Q: One phenylalanine on the target meets a loop, a strand and a helix of the binder at once. It belongs to a histidine phosphatase family protein from Lactobacillaceae, and the binder is a 94-residue minibinder.

Target sequence: MIHFYLVRHGQTRLNRSRRLQGTTNSPLTKKGIRMAKRLGKELENIRFEAVYTSDLQRTQETARYILAENKQGYPPIYSDPDLRELSFGKFEEANNFTMVPTALRTLGLRKILRAFANEEHVSELTELFRTMDGEEEIETSVHLEQRFTRALKTIACEYEGKDCNILIVTHGLILSNFLESLNGDVPLFLVDNSRASRVDYADGKFEIIYINQLKQEENRA

Starting binder: GEELIFSIEIPIDDDETIRFEIYRLSDDELKVRVRGSSGGTATFSFDLEKQSIEVDLDFNRSDFLYFLLNLADADLSDEVQYAIAMALFYFLTE

Predicted structure:
Amino acid sequence: MIHFYLVRHGQTRLNRSRRLQGTTNSPLTKKGIRMAKRLGKELENIRFEAVYTSDLQRTQETARYILAENKQGYPPIYSDPDLRELSFGKFEEANNFTMVPTALRTLGLRKILRAFANEEHVSELTELFRTMDGEEEIETSVHLEQRFTRALKTIACEYEGKDCNILIVTHGLILSNFLESLNGDVPLFLVDNSRASRVDYADGKFEIIYINQLKQEENRA
Amino acid sequence: GEELIFSIEIPIDDDETIRFEIYRLSDDELKVRVRGSSGGTATFSFDLEKQSIEVDLDFNRSDFLYFLLNLADADLSDEVQYAIAMALFYFLTE
Repeated sequence: MIHFYLVRHGQTRLNRSRRLQGTTNSPLTKKGIRMAKRLGKELENIRFEAVYTSDLQRTQETARYILAENKQGYPPIYSDPDLRELSFGKFEEANNFTMVPTALRTLGLRKILRAFANEEHVSELTELFRTMDGEEEIETSVHLEQRFTRALKTIACEYEGKDCNILIVTHGLILSNFLESLNGDVPLFLVDNSRASRVDYADGKFEIIYINQLKQEENRA
Repeated sequence: GEELIFSIEIPIDDDETIRFEIYRLSDDELKVRVRGSSGGTATFSFDLEKQSIEVDLDFNRSDFLYFLLNLADADLSDEVQYAIAMALFYFLTE
């Protein structure tokens, strides 16, 4: 059985300035570093067989800060571009004061509200960006889910027959979209930076153990 | 001071309601306040000129969105629609 520990990278400068960040990279903030180290201490007694990040620097930086606190060793770190965030196309680095007028003009409030209230709100959100883009250059939620699932299954095959822990450091929208595809109770506005979700994999099936650590534990009562 | 420009109260459970209020603080400043009858508040204050948003959250995000769905069919002014959209999209850039 593979125990995937799925983590959204730490807060970056673009996150702090409230700008969309897909394939555009920015460095972790001091808060982002601090919270990554805190997560590392929470996971300090877990022995990871390997660590996988996306090919974007913010996930690699987050992984290093997490592992620096680990008492069970420093496993190899691999990068996988299938773990990278959705590209937001022409909305890369956009803030609300630019994005909201465009969204209201192209979509209208009713469509926005219905998308956010949908059971598959992460998938619907991806579609809103695609509609606003008009060019279909932004990846579909299905393709986003498929490449993330493919990455995890490929990793699982490399550790077939083992009972081990794998740390995955990835991004907010792609991770939330994957968890939603497993019928997870994903937070309405994505999983939090530097929080862990756990998904176990065996015999071709994923099982959500918890999402966003603190929220999953609260929901178990 | 604050000018109340929109207010609505909507049931979300057997004995619980959510109150949603929008205030105009100045020509360039709006405030969205959400309050649950069992407690919990969310306040979004934004300034169009400075392009800044301040948020204080002590509220269940799922109840917030469910509540906003009830506004989908309302006849809302452009200013009210803008305030709602700003609050929704705030979480996408955090």

How does the binder sit?

A: Its fifth strand lies against that residue, target Phe97, while its two helices cover a largely hydrophobic surface nearby. All structures and binding changes here come from computation, not measurement. Each candidate is compared with the working design, the best so far.

Q: Would the binder be predicted to bind better or worse after swapping Met86 to Gln and Thr93 to Leu?

A: Neither, it should be similar. Both sit in the second helix. Gln86 adds a hydrogen bond to target Asn96 but gives up methionine's contact with Phe97. Leu93 trades target Arg19 for Asn95 and Asn96. Gains and losses may cancel, and neither swap is kept.

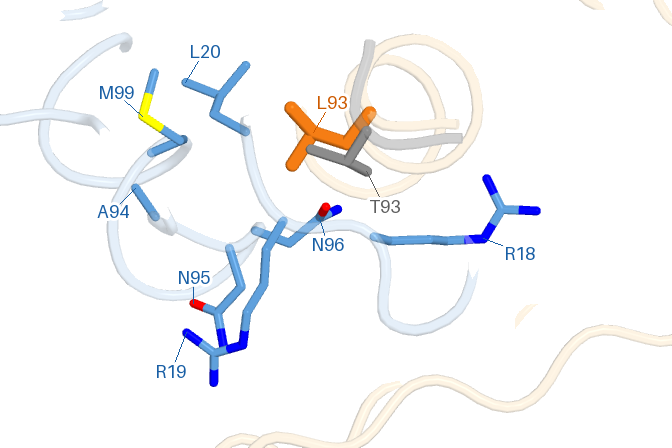
Thr93 to Leu near target Arg18, Leu20, Asn95 and Asn96, with the old side chain gray, the new one orange and target residues blue. Throughout, dashed lines are the polar contacts of just the one model drawn; the description keeps to bonds found in a majority of the models.

Q: Would Phe64 to Trp, in the binder's first helix, be expected to raise or lower binding?

A: Neither; it likely leaves binding unchanged. The larger ring reaches target Leu188, where phenylalanine has no lasting contact, but that earns it no place in the design.

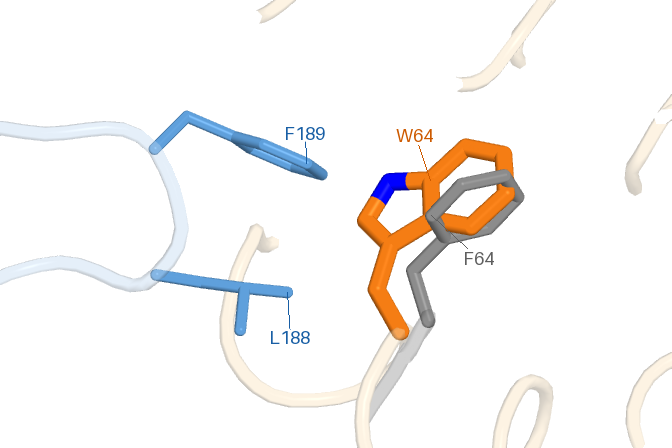
Phe64 to Trp beside target Leu188 and Phe189.

Q: Is Ser52 to Thr, in the fifth strand, likely to strengthen binding?

A: No, it is probably neutral. Either side chain only grazes target Phe97, so the extra methyl seems to add little. Serine stays.

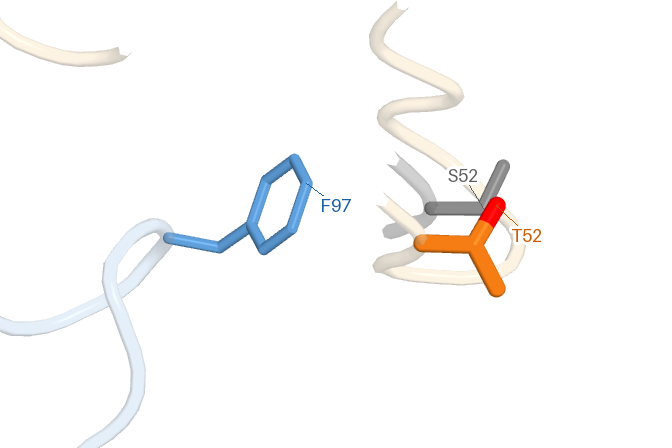
Ser52 to Thr near target Phe97.

Q: Is Gln51 to Asp with Leu68 to Gln bad news for binding?

A: Yes, very bad news in the prediction. Gln51 in the strand normally rests against target Phe97, and Leu68 in the first helix against target Leu113. With both swapped, no reliable bound arrangement emerges. A charge beside an aromatic ring and an amide beside a leucine could each be responsible.

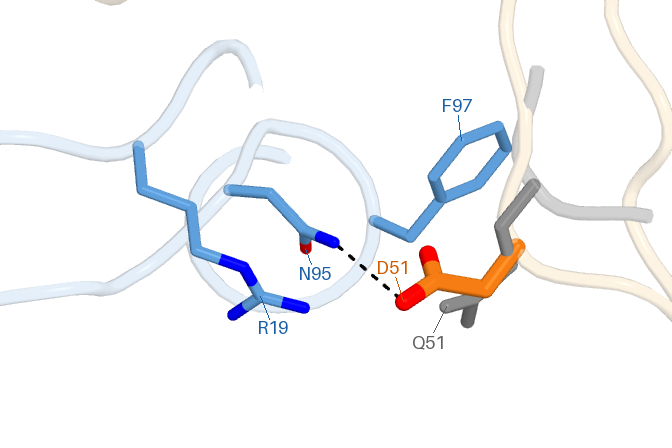
Gln51 to Asp with target Arg19, Asn95 and Phe97.

Q: Does Leu88 to Val with Thr93 to Leu, both in the second helix, reduce predicted binding?

A: No, predicted binding increases. Val88 keeps target Phe116 but releases Leu113, which binder Leu69 now touches. Leu93 again holds target Arg18 and Leu20 while exchanging Arg19 for Asn95 and Asn96, and binder Ala85 gains target Val100. The helices may settle more snugly, though neither swap can take sole credit. Both enter the working design.

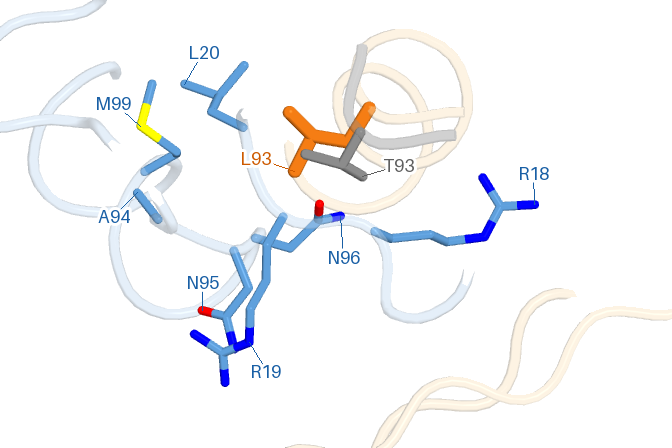
Thr93 to Leu among target Arg18, Leu20, Asn95 and Asn96.

Q: Would you expect the neighboring swap, Phe89 to Ala, to loosen the binder's hold?

A: Yes, it should loosen. The ring nestles among target Met99, Val100, Ala103 and Ile112, whereas alanine only skims Asn96, Met99 and Val100. That probably leaves a hydrophobic hollow unfilled, so Phe89 stays.

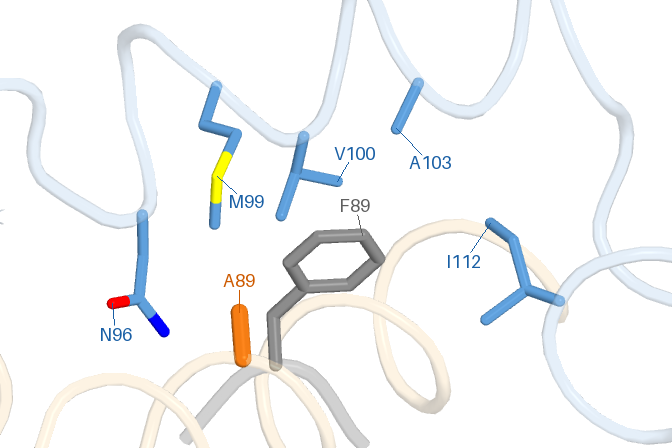
Phe89 to Ala facing target Met99, Val100, Ala103 and Ile112.

Q: Is modelled binding better or worse after Phe20 to Tyr, in the binder's second strand?

A: Neither, it should be much the same. Neither ring has a steady contact with the target. Binder Tyr82 picks up target Pro101 elsewhere, without evident benefit, and the swap is dropped.

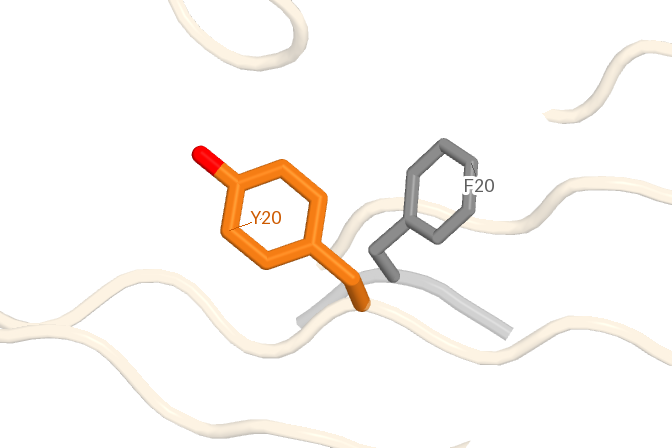
Phe20 to Tyr, with no target residue close enough to show.

Q: Would Tyr82 to Asp with Tyr90 to Asp, in the second helix, be expected to raise or lower binding?

A: The pair is predicted to lower it sharply. Tyr82 covers target Val100 and Leu104, which aspartate hardly reaches. Asp90 forms a salt bridge with target Arg18, replacing tyrosine's packing and hydrogen bonds, while binder Asp73 loses its bridge to target Arg114. The new charge pairing apparently cannot repay the lost nonpolar contact.

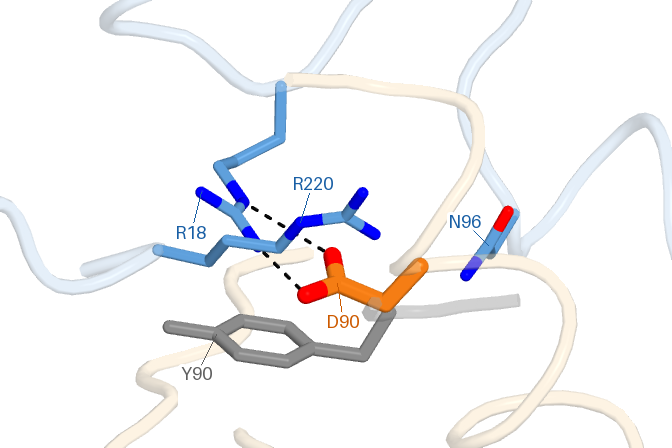
Tyr90 to Asp near target Arg18 and Asn96.

Q: Is Gln51 to Trp likely to strengthen binding?

A: No, it probably weakens it greatly. Tryptophan still lies against target Phe97 and adds Asn96, so the contacts don't explain the drop. Glutamine's particular size and polarity may suit this spot, and it stays.

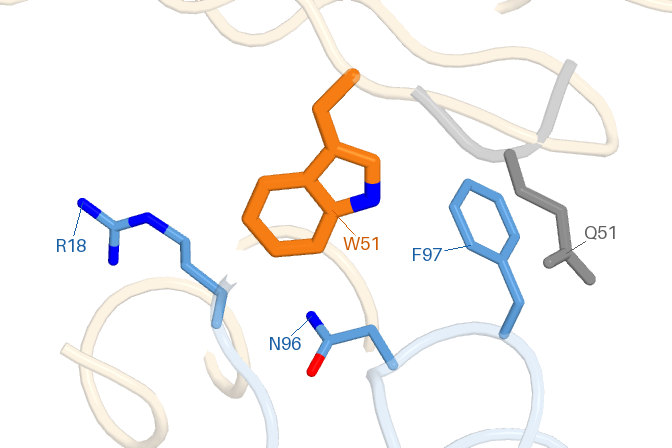
Gln51 to Trp near target Asn96 and Phe97, with the old binder laid onto the new pose.

Q: Is Leu71 to Phe with Tyr90 to Leu bad news?

A: No, it is predicted to be neither good nor bad. Position 71, in the first helix, goes from brushing target Leu113 to no lasting contact. Leu90 abandons target Arg18 for Asn96, and other contacts shift both ways. Tyrosine's hydrogen bonds therefore look dispensable in this pairing, though neither swap is adopted.

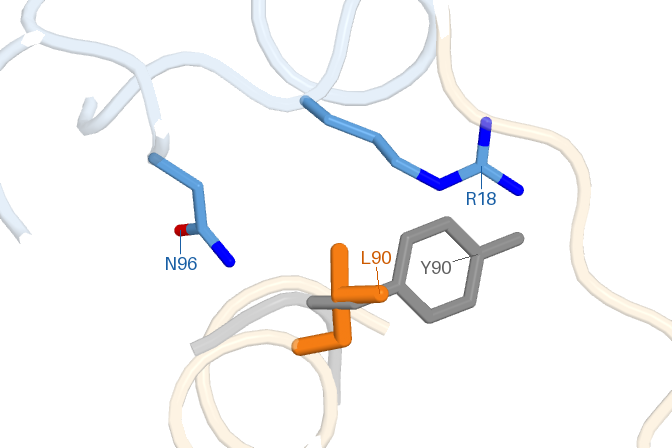
Tyr90 to Leu with target Arg18 and Asn96.

Q: Does Leu76 to Ile, in the loop between the binder's helices, reduce computed binding?

A: Yes, it reduces predicted binding. Both residues only graze target Leu109, but binder Leu69 loses target Leu113. Branching closer to the backbone may disturb the loop and shift the first helix. Leucine stays.

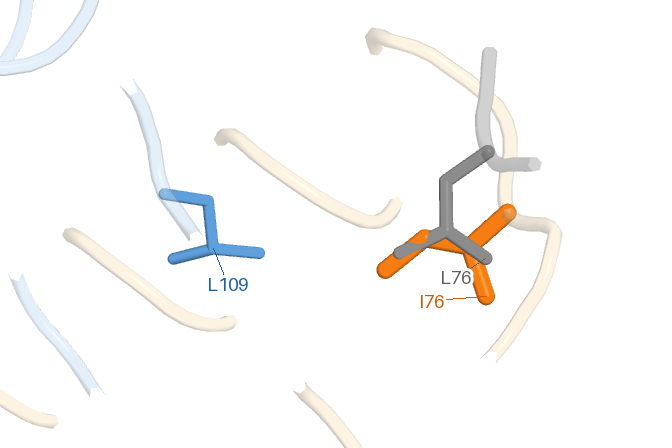
Leu76 to Ile near target Leu109.

Q: Would you expect Leu48 to Val, in the loop before the fifth strand, to loosen the hold?

A: No, the modelled hold is unchanged. The shorter valine largely withdraws from target Phe97, perhaps tolerably because binder Gln51, Ile53 and Met86 still cover that ring. The working design keeps leucine.

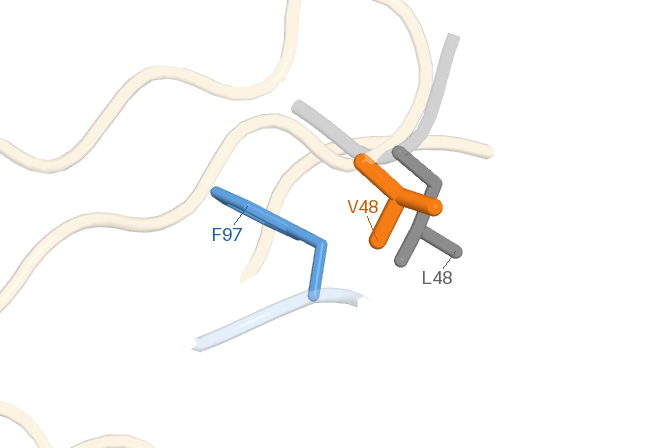
Leu48 to Val beside target Phe97.

Q: Would the binder be expected to bind better or worse after Leu69 to Met and Leu93 to Ser?

A: Worse, by the prediction. In the first helix, Met69 keeps target Ala117 but loses Leu113. Small, polar Ser93 merely skims target Asn15, Arg18 and Arg19, giving up leucine's fit against Arg18, Leu20, Asn95 and Asn96. Either loss could matter, and both leucines remain.

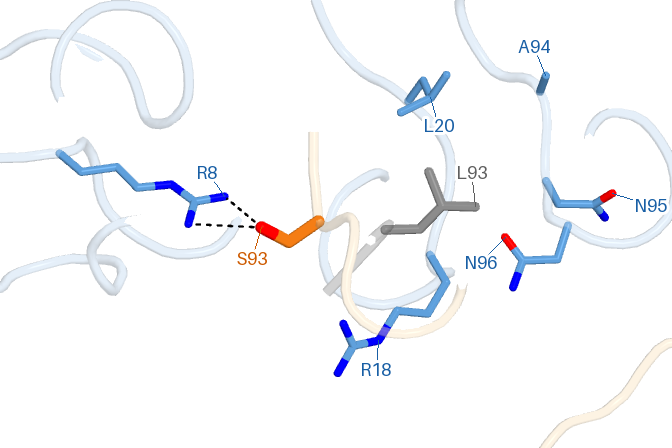
Leu93 to Ser near target Arg18, Leu20, Asn95 and Asn96.

Q: Would Ser62 to Tyr, in the first helix, be expected to raise or lower binding?

A: Neither; binding likely stays level. Serine just brushes target Leu188, and tyrosine finds no steady partner despite its size, so it is not kept.

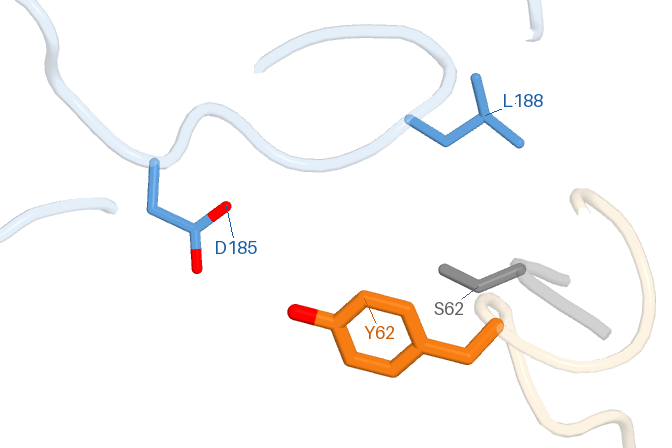
Ser62 to Tyr near target Asp185 and Leu188.

Q: Is Val88 to Asn likely to strengthen binding?

A: No, it probably weakens it. Asparagine still meets target Phe116, but its amide presumably pays to shed water in these oily surroundings. Despite gains elsewhere, binder Leu69, Ala85 and Leu92 lose target Leu113, Val100 and Leu125, respectively. Valine stays.

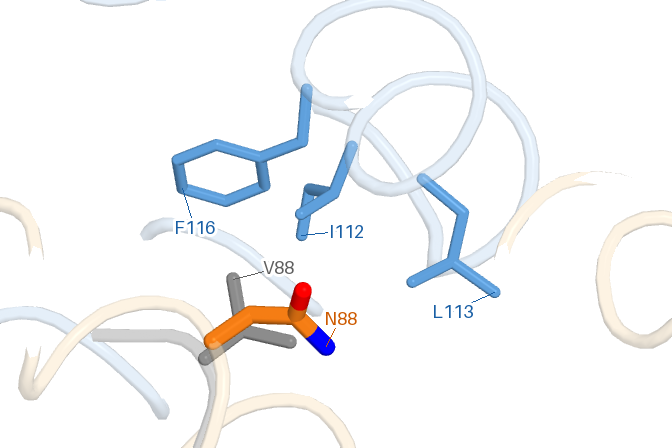
Val88 to Asn facing target Ile112, Leu113 and Phe116.

Q: Is Arg61 to Lys, in the first helix, bad news?

A: No, it is predicted to be good news. In the working design, arginine only grazes target Phe189, whereas lysine settles against it. The charge is the same, so the slimmer side chain may simply fit the ring better. Lys61 is carried forward.

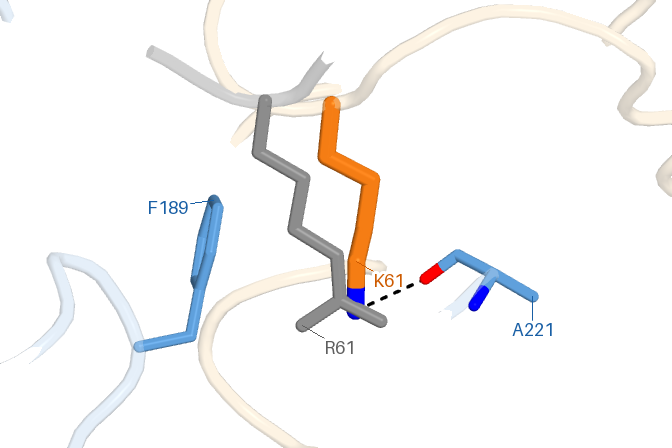
Arg61 to Lys beside target Phe189.

Q: Does Gln51 to Gly with Leu92 to Phe reduce modelled binding?

A: Yes, the predicted reduction is large. Glycine all but loses target Phe97 and may make the strand floppier. Phe92, in the second helix, keeps target Phe116 and Leu125 and adds Leu20 and Phe129, though it could be crowded. The earlier sensitivity of position 51 points toward glycine, but the pair leaves that unsettled.

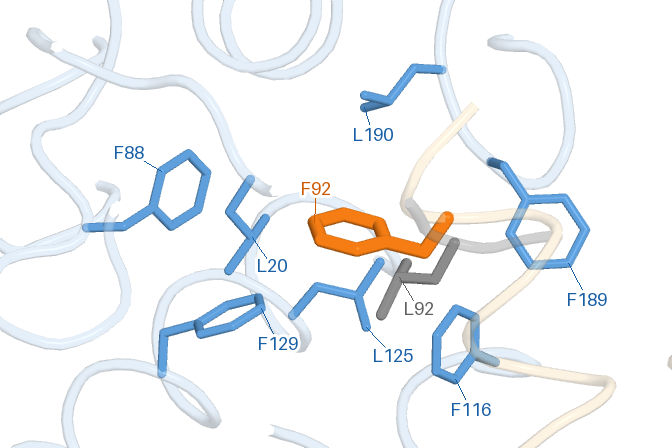
Leu92 to Phe among target Leu20, Phe116, Leu125 and Phe129.

Q: Which design comes out best overall?

A: The one carrying Arg61 to Lys, Leu88 to Val and Thr93 to Leu. It is predicted to bind far better than the start, with a confidently modelled interface.

Final binder: GEELIFSIEIPIDDDETIRFEIYRLSDDELKVRVRGSSGGTATFSFDLEKQSIEVDLDFNKSDFLYFLLNLADADLSDEVQYAIAMAVFYFLLE

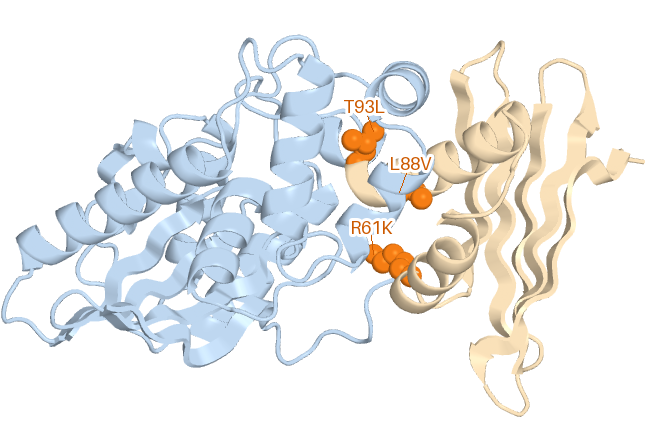
The whole final complex, with the target pale blue, the binder pale orange and side chains that differ from the start as orange spheres.

Q: What does this target want from a binder?

A: The predictions favor well-fitted nonpolar side chains along the second helix: aromatic Phe89 against target Met99, Val100, Ala103 and Ile112, compact Val88 against target Phe116, and Leu93 beside target Arg18 and Leu20. Binder Tyr82 over target Val100 and Leu104, and Leu68 and Leu69 against target Leu113, also look worth keeping, though that evidence comes from paired swaps.

Around this core, they favor binder Gln51 beside target Phe97, Lys61 against target Phe189, and leucine at loop position 76. They argue against shrinking binder position 89, making 88 polar, putting tryptophan at 51, or replacing both interface tyrosines with aspartate. Extra bulk at binder positions 62 and 64 brings no predicted gain, and a new contact or salt bridge is no guarantee of a better fit.